# A nanobody against a P pilus assembly/Cpx pathway protein

The target was the P pilus assembly/Cpx signaling pathway, periplasmic inhibitor/zinc-resistance associated protein of Acidobacteriales bacterium 59-55.

Target sequence: MSSKLNLTDDQKAKITPIIADRQTQMRALMADTSGRRLRKARKAKSIMSDSDKKIQAVLTSDQRKTYAQMKEQRKEQLQERRQQHAGSDMQ

Starting nanobody, numbered sequentially along the chain: EVQLVESGGGLVQPGGSLRLSCAASGYTDSIFYTGWYRQAPGKGREFVAAILNNGITVYADSVKGRFTISRDNSKNTVYLQMNSLRAEDTAVYYCAAVEGIFFAGDYWGQGTQVTVSS

All structures and binding effects described here were computed predictions, not measurements.

## 1. F32Y and G105P

The F32Y/G105P candidate showed greatly reduced predicted binding. It had no reliable pose. In the starting binder, F32 of CDR1 lay against target I15 and I19, while G105 of CDR3 made no lasting contact. A hydroxyl may have suited those isoleucines poorly, or proline may have constrained the loop.

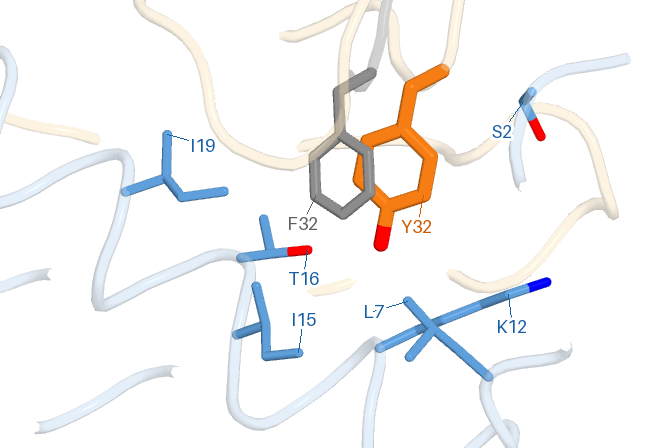
F32Y near target I15 and I19, with the old side chain gray, the new one orange and target residues blue. Only one of the repeated predictions is pictured each time, with dashes for its possible hydrogen bonds; the text goes by what most predictions agree on, which may be fewer bonds.

## 2. Y33R and D106R

The Y33R/D106R candidate was expected to bind far less tightly than the parent, still the starting design. Binder Y33 had covered target T16 and I19, and binder D106 had hydrogen-bonded to target Q23. No dependable pose emerged, perhaps because added positive charge suited neither a largely nonpolar patch nor an arginine-rich helix.

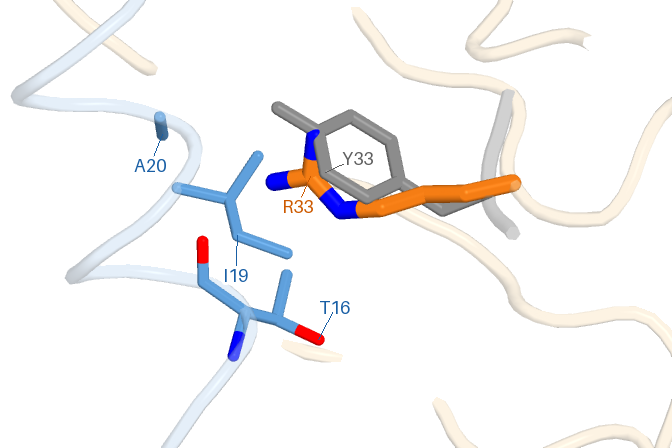
Y33R, laid onto the earlier design's pose, near target T16, I19 and A20.

## 3. L52F and D106N

With L52F and D106N present, the binder's predicted hold loosened sharply. L52 of CDR2 had rested on target K12. A bulkier ring there, or the lost charge beside target Q23, could have been responsible, but the pose was too uncertain to say.

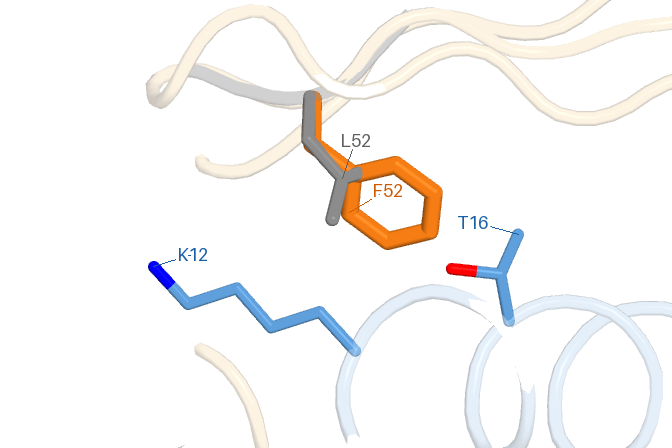
L52F, laid onto the earlier design's pose, near target K12 and T16.

## 4. Y33F, I56L and F102L

The Y33F/I56L/F102L candidate showed improved predicted binding and became the parent. Binder F33 added target A20 to its contacts, L56 in CDR2 added A13 to D9 and K12, and L102 in CDR3 kept Y67, M70 and K71. Binder framework Y37 gained a hydrogen bond to target Q23 as D106 lost its own. Closer nonpolar packing plausibly helped, though no edit was isolated.

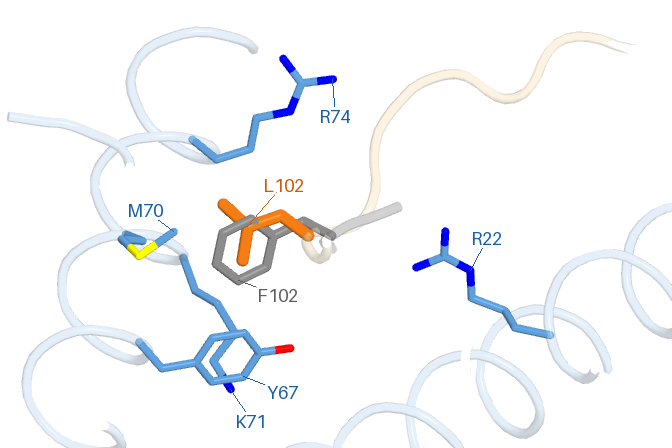
F102L beside target Y67, M70 and K71.

## 5. L56N and G100L

The L56N/G100L candidate was expected to bind less tightly than the parent. Binder L100 reached target Y67 and formed a backbone hydrogen bond to R22, whereas glycine had only grazed I19. However, the smaller, polar N56 gave up target K12 and A13, the pose shifted, and binder Y37 lost its bond to Q23. These losses apparently outweighed the gains.

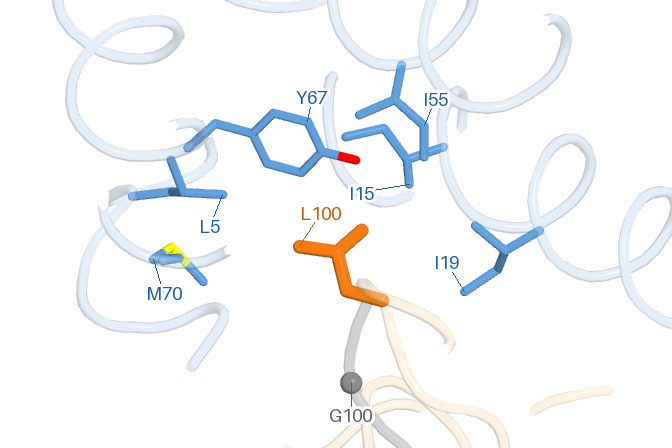
G100L near target I19, I55 and Y67.

## 6. L52S and G100Y

With L52S and G100Y present, the modelled hold weakened greatly. No pose could be trusted. Serine removed the nonpolar side chain that had met target K12, and tyrosine may have crowded CDR3 or restricted its backbone.

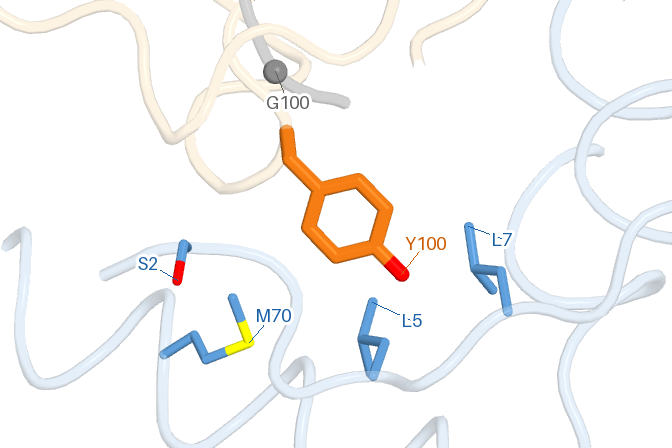
G100Y near target S2, L5, L7 and M70.

## 7. V58A, L102Y and F103W

The V58A/L102Y/F103W candidate showed much weaker predicted binding. Binder V58 had packed against target A13 and T16, but alanine only brushed T16, and neighboring L56 lost K12 and A13. In CDR3, Y102 additionally reached target R74, while W103 met M48 as phenylalanine had. The larger rings seemingly could not offset the thinner CDR2 packing.

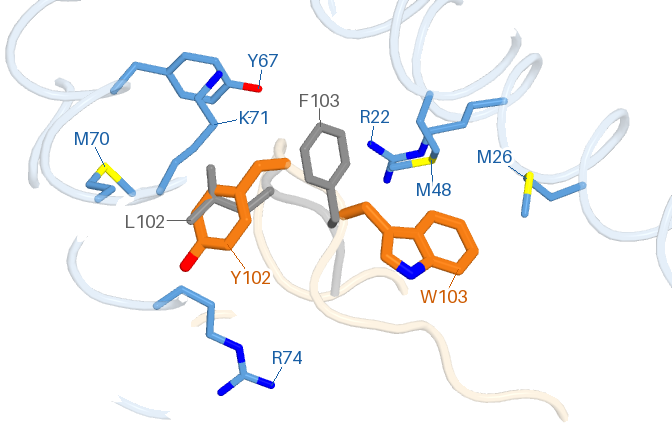
L102Y and F103W near target M48, Y67, M70, K71 and R74.

## 8. A96G and F103G

The A96G/F103G candidate was expected to bind more tightly than the parent, and replaced it. Both edits gave up contact: binder position 96 lost a faint touch on target Q23, and position 103 nearly left M48. Yet binder I101 gained target I15 and I55, and framework W108 gained T24. A less bulky, more flexible CDR3 may have settled better.

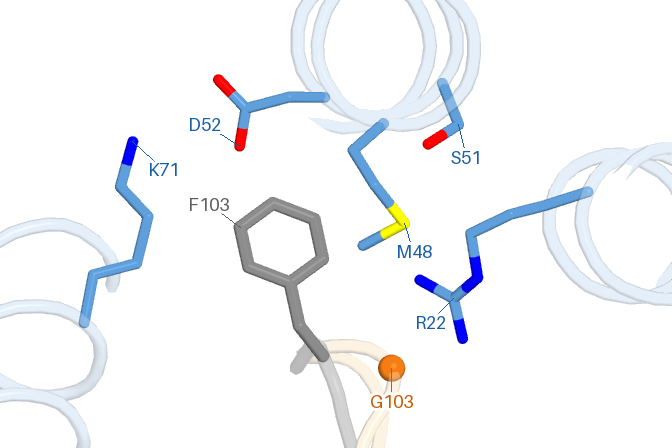
F103G near target R22 and M48.

## 9. G100W and I101V

With G100W and I101V present, the predicted hold loosened. Binder I101 had nestled among target M1, L5, I15, I19, I55 and Y67, whereas valine merely skimmed S2 and R74. W100 lay against target S2, and both positions lost backbone hydrogen bonds to R22. The loop had apparently left its hydrophobic seat.

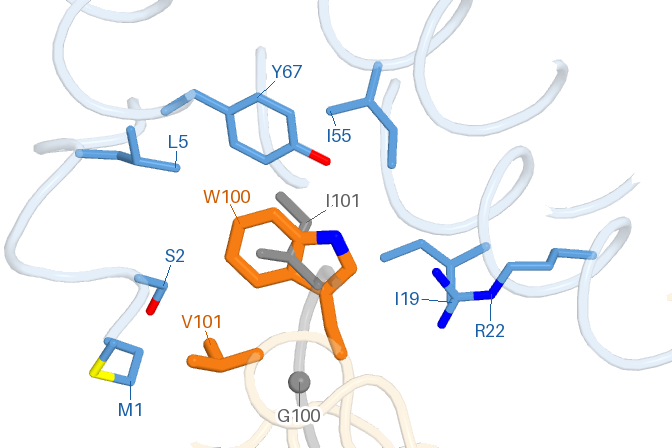
I101V and G100W near target S2, I19, R22 and Y67.

## 10. F33T, V58L and I101E

The F33T/V58L/I101E candidate showed a large fall in predicted binding. Its pose was unresolved. The edits removed the ring covering target T16, I19 and A20, enlarged the residue facing A13, and put a charge where isoleucine had met hydrophobic residues. Any of these could have contributed.

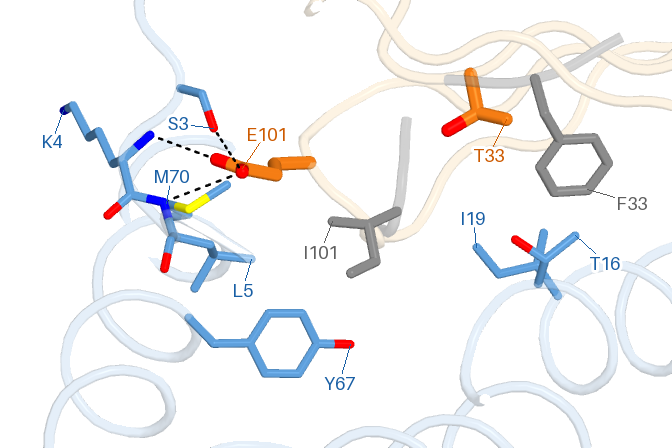
I101E and F33T near target L5, T16, I19 and Y67.

## 11. L52N and I101E

The L52N/I101E candidate was expected to bind much less tightly than the parent. It too lacked a credible pose. Burying a carboxylate is costly, which made the recurring glutamate a suspect, although binder position 52 also lost its nonpolar character beside target K12.

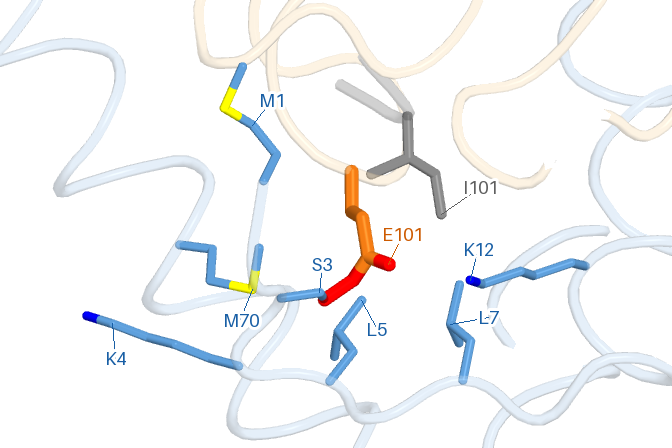
I101E near target M1, L5, L7 and M70.

## 12. N53R and A104Q

With N53R and A104Q present, the predicted hold tightened, and this candidate became the parent. In CDR2, R53 hydrogen-bonded to target S2, where asparagine had made no stable contact. In CDR3, Q104 packed against target R74, which alanine had scarcely reached. Longer polar side chains probably extended the interface without disturbing its core.

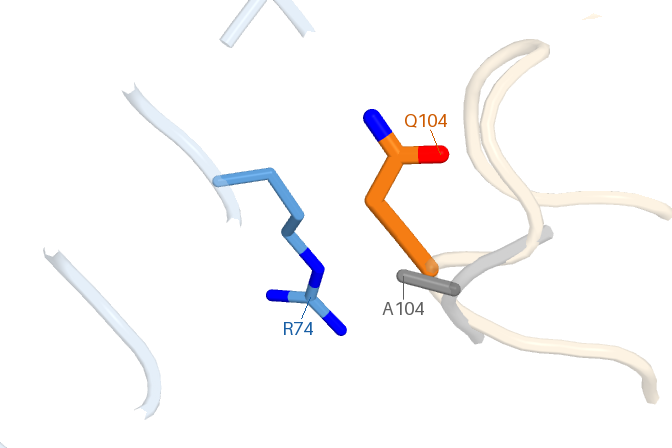
A104Q beside target R74.

## 13. S30N and T34I

The S30N/T34I candidate showed essentially unchanged predicted binding and was not kept. Neither CDR1 position had engaged the target. Afterwards, N30 only grazed target M1 and I34 remained out of contact, consistent with the neutral result.

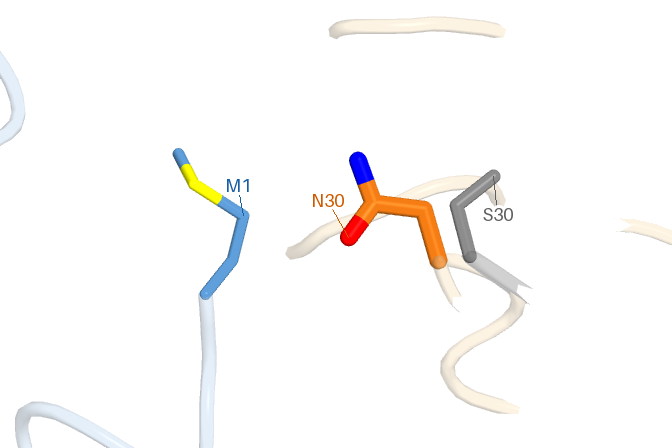
S30N near target M1.

## 14. F33Y and L52T

The F33Y/L52T candidate was expected to bind less tightly than the parent. Binder Y33 kept its packing and added hydrogen bonds to target Q23 and the A20 backbone. However, binder Y107 lost its backbone bond to Q23, and T52 largely surrendered leucine's contacts with target K12 and T16. The new bonds apparently did not compensate.

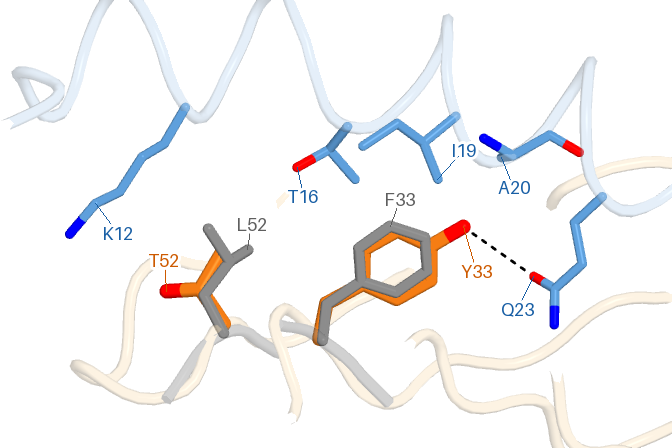
F33Y and L52T near target K12, T16, A20 and Q23.

## 15. F33L and L52F

With F33L and L52F present, the computed hold loosened greatly. Binder F52 retained target K12 and T16, but L33 kept only I19, losing T16 and A20. Binder Y37 and W108 also lost target T24. Leucine may have covered this helix face less well than a flat ring.

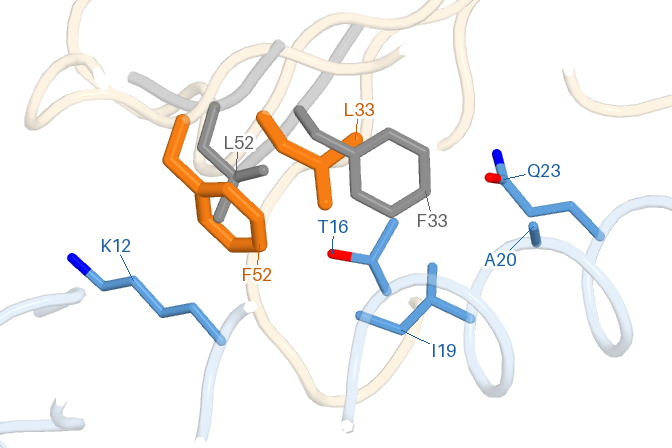
F33L and L52F near target K12, T16, I19 and A20.

## 16. V58W and Q104K

The V58W/Q104K candidate showed reduced predicted binding. Binder W58 traded target A13 and T16 for P17, and Y107 lost its bond to target Q23. Binder K104 still met target R74 but brought a like charge. Either bulk or repulsion could have explained the decline.

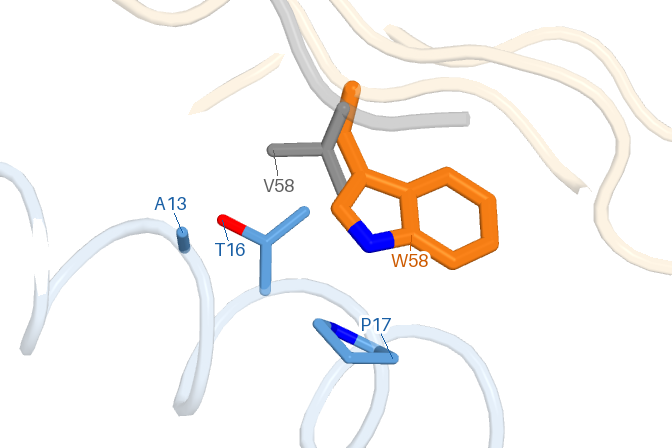
V58W near target A13, T16 and P17.

## 17. F33Y and G96A

The F33Y/G96A candidate was expected to bind less tightly than the parent. Binder A96, like glycine, hardly touched target Q23. Y33 lost target A20 and again bonded to Q23, while binder Y107 again lost that partner. The repetition suggested that the hydroxyl competed for Q23, although neither candidate tested it alone.

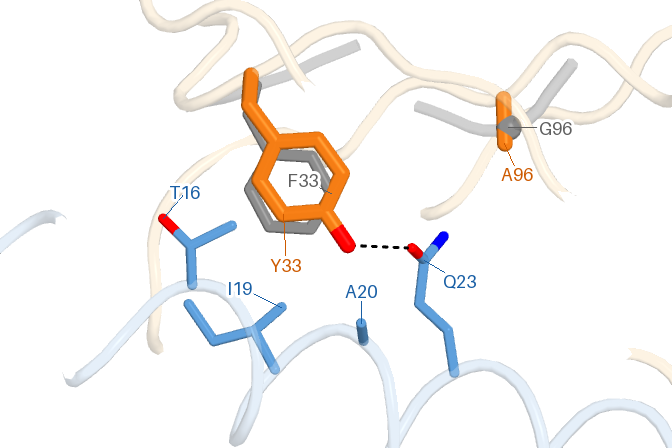
F33Y and G96A near target T16, I19, A20 and Q23.

## 18. N54W, V98Y and G100D

With N54W, V98Y and G100D present, the predicted hold loosened severely. No convincing pose remained. Binder N54 had hydrogen-bonded to target D9, V98 had fitted against I19 and Q23, and G100 had brushed R22. Added bulk or charge at these sites may have disrupted the fit.

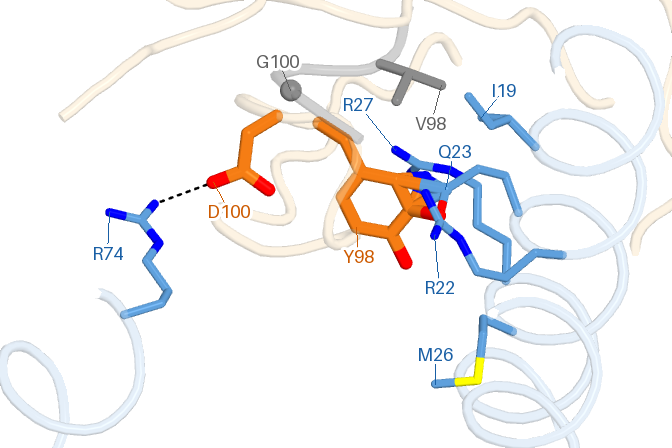
V98Y and G100D near target I19, R22 and Q23.

## The best design

Candidate 12 was the best overall, with a confidently modelled interface and far better predicted binding than the start. It carried Y33F, N53R, I56L, A96G, F102L, F103G and A104Q.

Final sequence: EVQLVESGGGLVQPGGSLRLSCAASGYTDSIFFTGWYRQAPGKGREFVAAILRNGLTVYADSVKGRFTISRDNSKNTVYLQMNSLRAEDTAVYYCGAVEGILGQGDYWGQGTQVTVSS

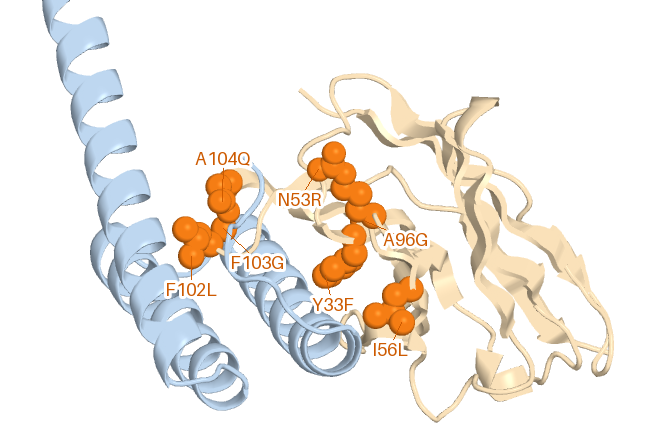
The final complex, with the target pale blue, the binder pale orange and the side chains that differ from the start as orange spheres.

## What the predictions favored

Because edits came in groups, preferences at single positions remained inferences. The predictions favored nonpolar cover along the target helix from K12 to A20: phenylalanines at binder 32 and 33, and medium aliphatic residues at 52, 56, 58 and 98. In CDR3, they favored isoleucine at 101 against target I19 and Y67, leucine at 102 against Y67, M70 and K71, and glycines at 96, 100 and 103.

Polar groups suited the margins, with binder R53 at target S2, N54 at D9 and Q104 at R74. Target Q23 was a hub, bonded by binder Y37 and the backbones of A97 and Y107, with W108 packed alongside.

The predictions argued against charge at binder 101, replacing G100, exchanging L52 or V58 for larger or smaller residues, and adding a hydroxyl to F33. New contacts appeared worthwhile mainly when the hydrophobic core and the bonds to target Q23 survived.